Engineer: The target is the biotinyl-binding domain of human acetyl-CoA carboxylase 2: FEKENDPTVLRSPSAGKLTQYTVEDGGHVEAGSSYAEMEVMKMIMTLNVQERGRVKYIKRPGAVLEAGCVVARLE

The starting nanobody, numbered sequentially along its chain, is: EVQLVESGGGLVQPGGSLTLSCAASGSTSSIDIMAWYRQAPGKKRELVAGINRRGSTYYADSVKGRFTISRDNAKNSVYLQMNSLRAEDTAVYYCAVLLSLGGAREHWGQGTLVTVSS

Structure prediction before any mutation:
């Protein structure tokens, strides 16, 4: 699960702050759907999944994110 | 990969107006944030304005009320209408995007020069 292109490892695209998840911990998402929102450049952007699965939280809302850090996983 | 092409820069007198454009091409379906930055000689690059996929906007205090950002999602393009230009607006302006799908870094254009001078 440490591969850079692993679609089940959900990484932040940028530095910023995780504001909220848009699905419950363990909740289902479809490919292309949003799983979270983050604040970047004083704006909100969505974080989306490439594949369907269940989202397992790793960072908590309010966490400061660095580019490439793991936010959540797909199971 | 996303390619960004800026246009619309030039020489303008104080009080004048310009419109900057940036067209995105390539893998554009996951673009969320589109933004304009600028860098004046001897200064750090600064965020000027941004707009997210839903149309919410941000403006730096120095340009609020004078600049308007907009986007056309059908054309994958972002625009910066600059009015009431001042000498301090002189800079190279860069288009940037952030993608919603993970792993991608910010994508940047090559920049377009705006010079405000008498």
């Amino acid at each position: 699960f440490e591969k850079e292109n692993d679609p089940t490892v959900l990484r932040s695209p940028s530095a910023g702050k995780l504001t909220q998840y848009t699905v419950e911990d363990g909740g289902h998402v479809e490919a292309g759907s949003s799983y979270a929102e983050m604040e970047v450049m004083k704006m909100i952007m969505t974080l989306n999944v490439q594949e369907r699965g269940r989202v397992k939280y790793i960072k908590r809302p309010g966490a400061v994110l660095e580019a490439g850090c793991v936010v959540a996983r797909l199971e | 990969e996303v390619q960004l092409v800026e246009s619309g820069g030039g020489l303008v007198q104080p009080g004048g107006s310009l419109t900057l454009s940036c067209a995105a091409s390539g893998s554009t379906s996951s673009i969320d944030i589109m933004a304009w930055y600028r860098q004046a000689p001897g200064k750090k690059r600064e965020l000027v304005a941004g707009i997210n996929r839903r149309g919410s906007t941000y403006y730096a205090d120095s340009v609020k009320g004078r600049f308007t950002i907009s986007r056309d999602n059908a054309k994958n393009s972002v625009y910066l209408q600059m009015n009431s230009l001042r000498a301090e607006d002189t800079a190279v302006y860069y288009c940037a995007v952030l993608l919603s799908l993970g792993g991608a870094r910010e994508h940047w254009g090559q920049g377009t020069l705006v010079t405000v001078s008498s």

Analyst: Every structure and binding outcome here is a computed prediction, and none comes from an assay.

Engineer: In the first round, what's mutating the binder's glutamate 106 to proline likely to do to binding?

Analyst: Likely nothing, so the start remains the parent sequence. Glu106 in CDR3 grazes target Ser14, and proline grazes Pro13 instead. Elsewhere, new contacts include a salt bridge from binder Arg105 to target Glu4, while binder Tyr37 leaves target Met41, with no evident net benefit.

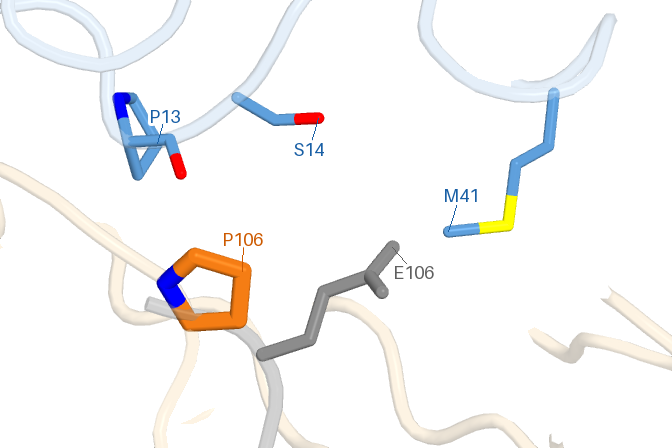
Glutamate 106 to proline, with the old side chain in gray, the new one in orange, and target Pro13, Ser14 and Met41 in blue. Throughout, dashed lines are the polar contacts of just the one model drawn; the discussion ignores those that don't recur across predictions.

Engineer: Is glycine 50 to tryptophan something I'd regret ordering?

Analyst: Probably; predicted binding gets far worse, and the mutation is dropped. Gly50 in CDR2 lightly touches target Met43, and with tryptophan there is no reliable bound structure. There may be no room for a large ring at this spot.

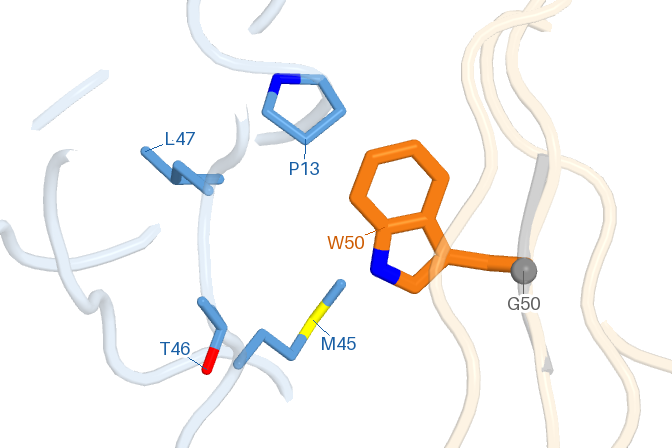
Glycine 50 to tryptophan, with the old binder overlaid on the new pose and target Pro13, Met45, Thr46 and Leu47 shown.

Engineer: Do aspartate 32 to serine, tyrosine 58 to tryptophan and leucine 99 to phenylalanine together compromise binding?

Analyst: Yes, severely in the prediction, so the parent sequence stays. In CDR1, Ser32 still rests against target Met45 but lacks aspartate's hydrogen bonds to Thr46. In CDR2, residue 58 shifts from target Lys42 and Met43 to Met41 and Lys42, while residue 99 in CDR3 remains peripheral. Binder Ser100 also loses its bond to the target's Thr46 backbone. No single mutation can be blamed.

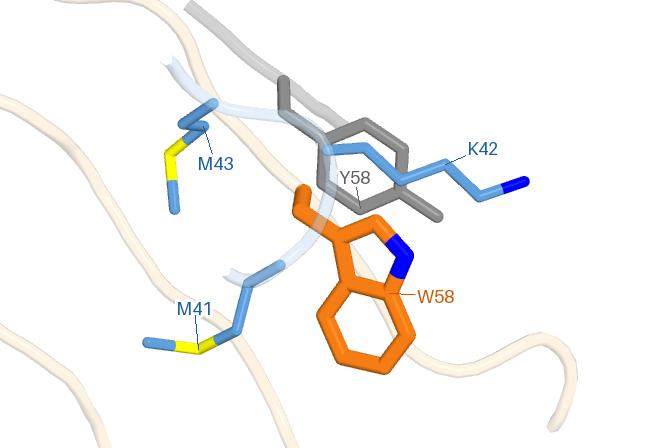
Tyrosine 58 to tryptophan, with target Met41, Lys42 and Met43.

Engineer: Would isoleucine 33 to phenylalanine, tyrosine 58 to methionine and serine 100 to histidine be expected to raise or lower binding?

Analyst: Lower it greatly, most likely, and none is kept. In the parent sequence, Ile33 in CDR1 nestles among target Val40, Met41, Met43 and Met45, and Ser100 in CDR3 hydrogen-bonds to target Thr46 and Asn48. The variant cannot be placed with confidence. Larger rings might crowd either site, but the replacement of Tyr58 could also contribute.

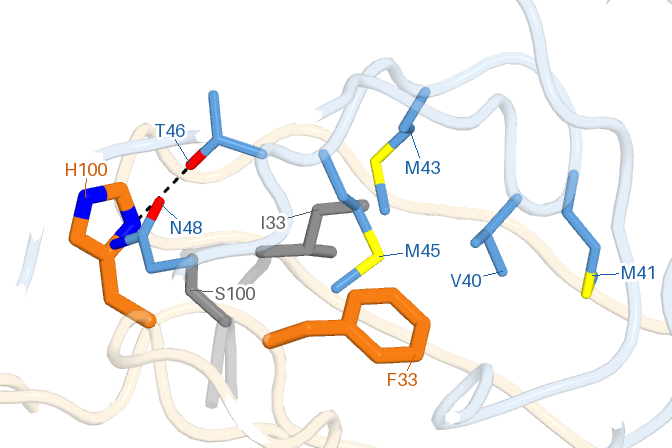
Serine 100 to histidine and isoleucine 33 to phenylalanine, with target Val40, Met41, Met43, Met45, Thr46 and Asn48.

Engineer: What's arginine 54 to glycine likely to do to binding?

Analyst: Likely diminish it, so arginine stays. Neither residue at this CDR2 position contacts the target consistently, so direct contacts don't explain the result. The effect may be indirect, since binder Ile33 loses target Met41 and binder Leu101 loses target Gln50.

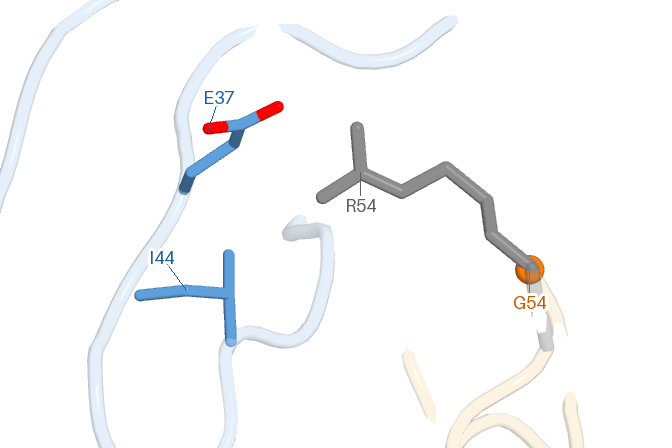
Arginine 54 to glycine, with target Glu37 and Ile44.

Engineer: Would I regret ordering tyrosine 58 to asparagine?

Analyst: No, it improves predicted binding, and this variant becomes the parent sequence. Asn58 keeps tyrosine's packing against target Lys42 and Met43, adds Met41, and hydrogen-bonds to the Met41 backbone. A short amide seems well suited to reaching a polar backbone group among these greasy side chains.

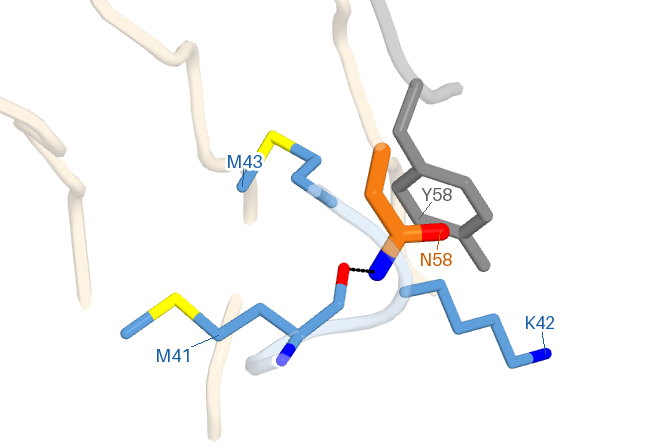
Tyrosine 58 to asparagine, with target Met41, Lys42 and Met43.

Engineer: Do aspartate 32 to tyrosine, threonine 57 to tyrosine and serine 100 to threonine compromise binding relative to that new parent sequence?

Analyst: Yes, the predicted loss is large, with no dependable bound structure, and all are discarded. Binder Asp32 and Ser100 both bond to the backbone of target Thr46, while Thr57 in CDR2 only brushes target Met43. Extra bulk beside the target strand could obstruct the approach, though this round doesn't separate the mutations.

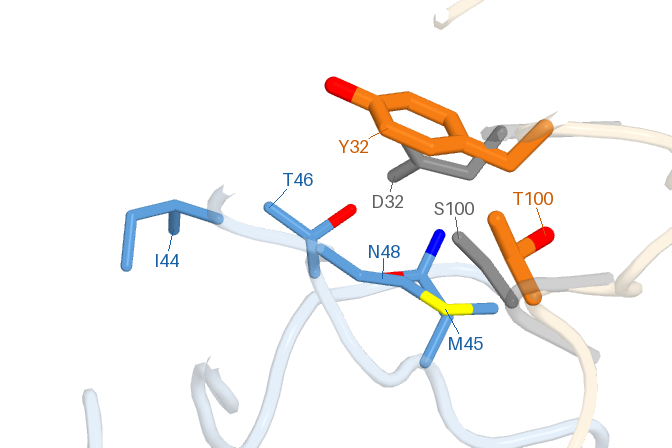
Serine 100 to threonine and aspartate 32 to tyrosine, with target Ile44, Met45, Thr46 and Asn48.

Engineer: Should arginine 54 to glycine, leucine 99 to glycine and leucine 101 to tyrosine raise or lower binding?

Analyst: Lower it, most likely, so the parent sequence stands. Tyr101 in CDR3 covers target Asn48, Val49 and Gln50 as leucine does, and binder positions 54 and 99 still make little or no contact. Binder Ala104 leaves target Gly68, but the contacts explain little. Glycine 54 is unfavorable alone and may contribute here.

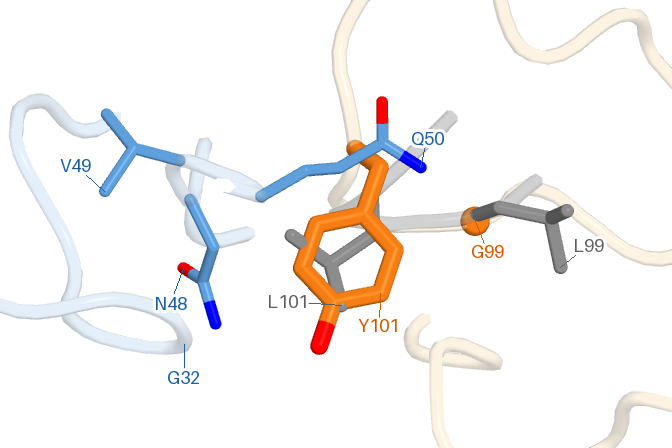
Leucine 101 to tyrosine and leucine 99 to glycine, with target Gly32, Asn48, Val49 and Gln50.

Engineer: What are arginine 54 to phenylalanine, leucine 98 to serine and serine 100 to histidine likely to do?

Analyst: Likely diminish binding sharply, so they aren't carried forward. Leu98 in CDR3 lies against target Ser14, Val40 and Met45, and the variant has no convincing placement. Serine could forfeit that hydrophobic packing, and histidine could disrupt Ser100's bonds to the target strand. Neither effect is isolated from the change at 54.

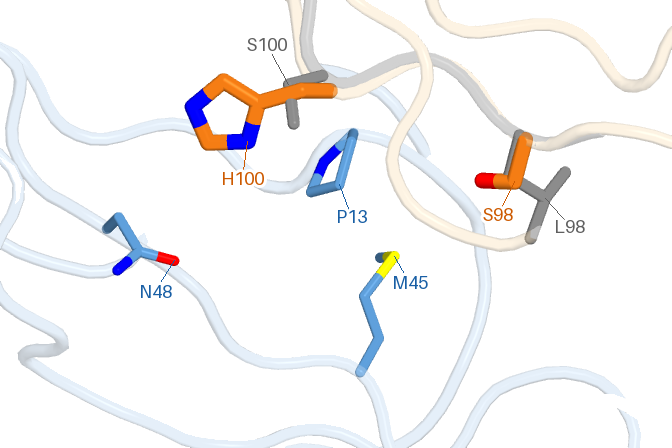
Serine 100 to histidine and leucine 98 to serine, with the old binder overlaid on the new pose and target Pro13, Met45 and Asn48 shown.

Engineer: Would I regret ordering aspartate 32 to tryptophan, leucine 101 to isoleucine and arginine 105 to tryptophan?

Analyst: Probably; computed binding is far worse, and the parent sequence is retained. There, binder Asp32 meets target Met45 and Thr46, Leu101 lies along target Asn48 to Gln50, and Arg105 in CDR3 has no lasting partner. The variant's structure is too uncertain to show which replacement matters.

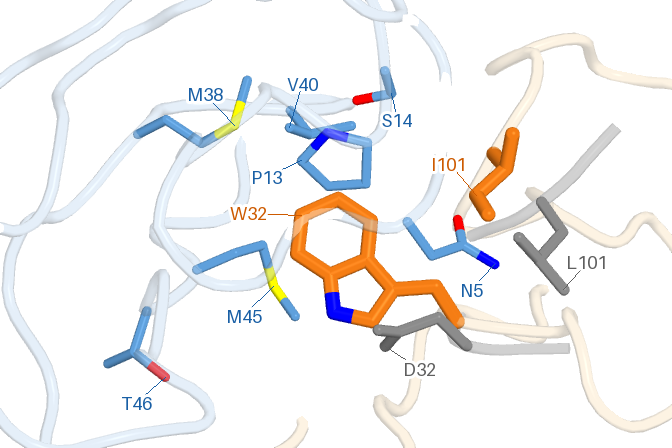
Aspartate 32 to tryptophan and leucine 101 to isoleucine, with the old binder overlaid on the new pose and target residues including Pro13, Val40, Met45 and Thr46.

Engineer: Does glutamate 106 to isoleucine compromise binding?

Analyst: Yes, it is predicted to, so glutamate stays. Glu106 has no stable contact in this parent sequence, and isoleucine only skims target Pro13, while binder Ala104 loses target Gly68. Proline makes a similar glancing contact at no predicted cost, so the contacts at 106 don't explain the drop.

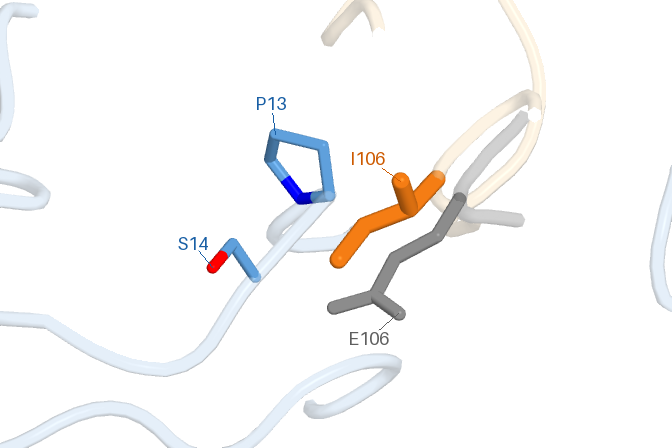
Glutamate 106 to isoleucine, with target Pro13 and Ser14.

Engineer: Would leucine 101 to serine be expected to raise or lower binding?

Analyst: Raise it slightly, most likely, and it joins the parent sequence. Ser101 keeps contact with target Asn48 and Gln50 but gives up Val49. A small polar residue may suit those amide neighbors better. Binder Ala104 also moves from target Gly68 to Ala67, so losing Gly68 isn't always costly.

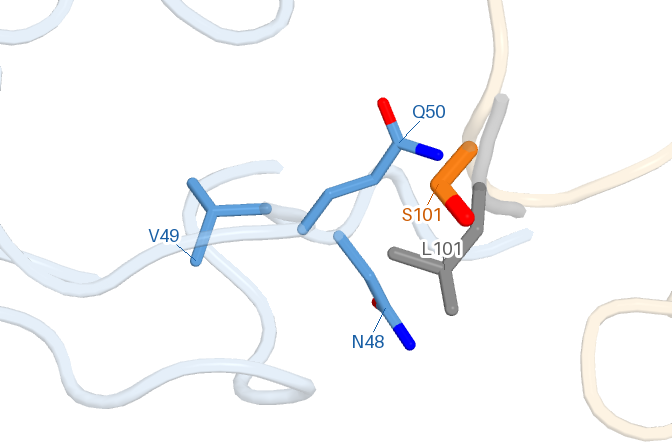
Leucine 101 to serine, with target Asn48, Val49 and Gln50.

Engineer: What are aspartate 32 to glycine, leucine 98 to isoleucine and alanine 104 to serine likely to do?

Analyst: Likely enhance binding a little, and all three are carried forward. Gly32 gives up aspartate's hydrogen bonds to target Thr46. Ile98 trades target Val40 for Pro13, keeping Ser14 and Met45. Residue 104 in CDR3 moves from target Pro13 and Ala67 to Arg11 and forms a backbone hydrogen bond with Gly68. Binder Glu106 gains bonds to target Pro13 and Ser14. A better-seated CDR3 may outweigh the losses at Thr46, but the credit belongs to the set.

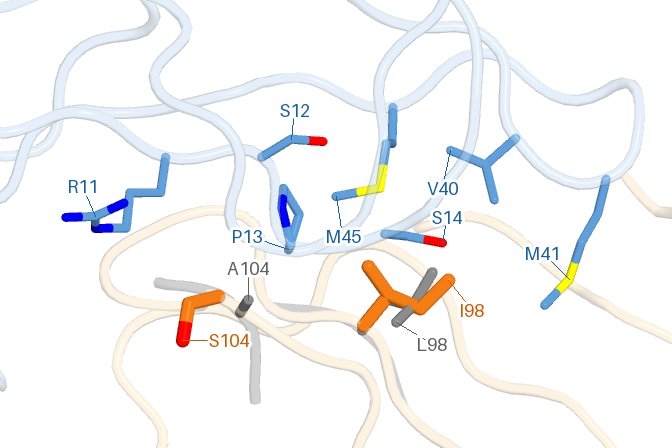
Leucine 98 to isoleucine and alanine 104 to serine, with target residues including Arg11, Pro13, Ser14, Val40 and Met45.

Engineer: Is reverting glycine 32 to aspartate something I'd regret?

Analyst: Not really; predicted binding is about the same, and glycine stays. Aspartate restores packing against target Met45 and the bonds to Thr46, but binder Ser104 loses target Arg11 and Gly68, and binder Glu106 loses its backbone bond to target Pro13. The arrangements seem to balance, suggesting that the previous gain comes from position 98, 104 or both.

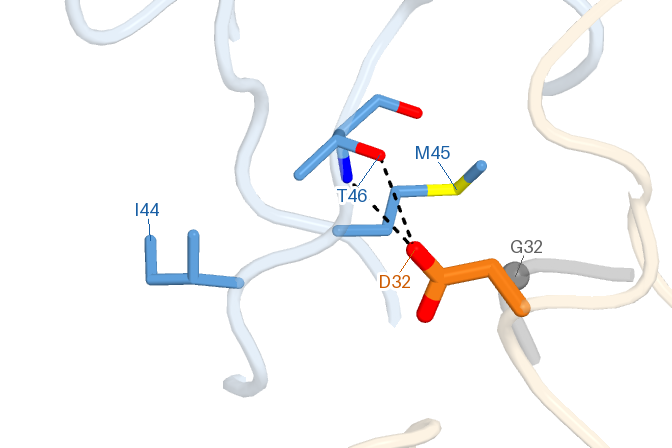
Glycine 32 to aspartate, with target Ile44, Met45 and Thr46.

Engineer: Does reverting asparagine 58 to tyrosine compromise binding?

Analyst: Yes, modelled binding weakens, so asparagine stays. Tyr58 contacts only target Met43, losing Lys42 and the hydrogen bond to the Met41 backbone. Asparagine is now favored in two backgrounds, which supports the inference that this bond matters.

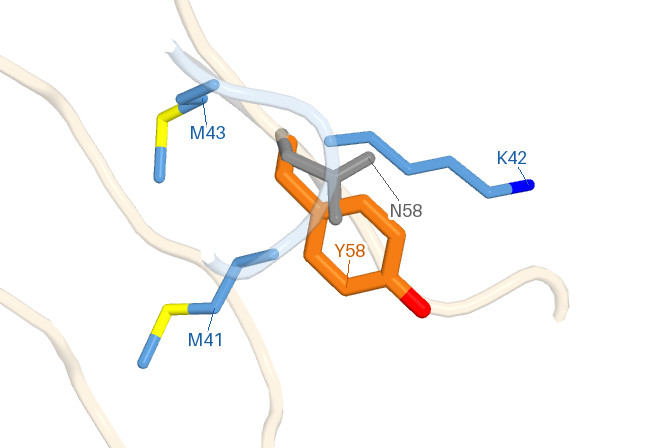
Asparagine 58 to tyrosine, with target Met41, Lys42 and Met43.

Engineer: Would glycine 103 to valine be expected to raise or lower binding?

Analyst: Lower it, most likely, and it isn't kept. Gly103 in CDR3 sits lightly against target Arg11, Ser12 and Pro13, whereas valine brushes Glu4 and Asn5. Neighboring binder Ser104 loses target Arg11 and Gly68. Glycine may permit a loop shape that branched valine resists.

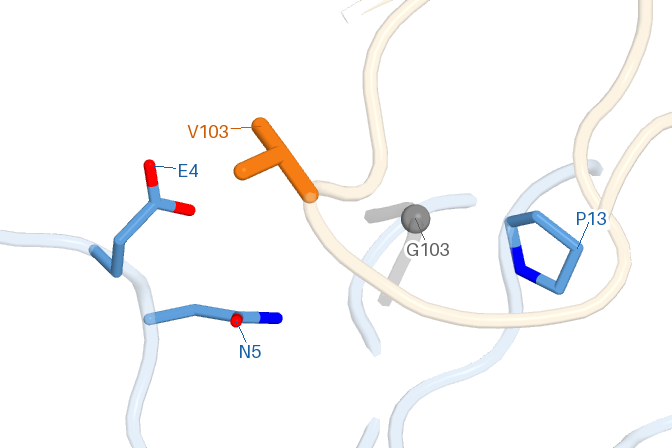
Glycine 103 to valine, with target Glu4, Asn5 and Pro13.

Engineer: Which design comes out best overall?

Analyst: The one carrying Gly32, Asn58, Ile98, Ser101 and Ser104. Its interface is confidently modelled, and it is predicted to bind far better than the start: EVQLVESGGGLVQPGGSLTLSCAASGSTSSIGIMAWYRQAPGKKRELVAGINRRGSTNYADSVKGRFTISRDNAKNSVYLQMNSLRAEDTAVYYCAVILSSGGSREHWGQGTLVTVSS

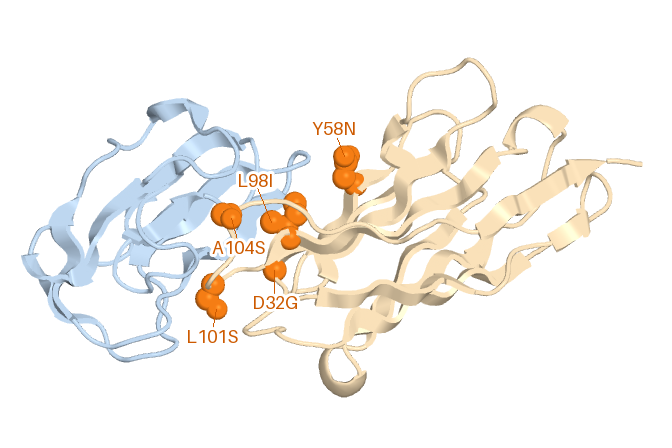
The whole final complex, with the target in pale blue, the binder in pale orange, and side chains that differ from the start as orange spheres.

Engineer: What does this target want from a binder?

Analyst: The predictions favor hydrophobic cover for its methionine-rich patch, bordered by hydrogen bonds to its backbone. Binder Ile33 lies against target Val40, Met41, Met43 and Met45. Binder Ala35 and framework Tyr37 and Leu47 surround target Met41, and an aliphatic residue at binder position 98 covers target Met45.

Around that patch, they favor small polar side chains. Binder Asn58, the best-supported choice, bonds to the backbone of target Met41, and binder Asn52 to that of Ile44. In CDR3, Ser100 bonds to target Thr46 and Asn48, Ser101 rests against target Asn48, and Ser104 reaches target Arg11 and Gly68. Binder position 32 accepts glycine or aspartate.

The predictions also favor keeping the binder's Gly50, Arg54 and Gly103, and avoiding isoleucine at 106. Every variant with an aromatic at 32 or 33, or a larger residue at 100, fares far worse, though those warnings rest only on combined mutations.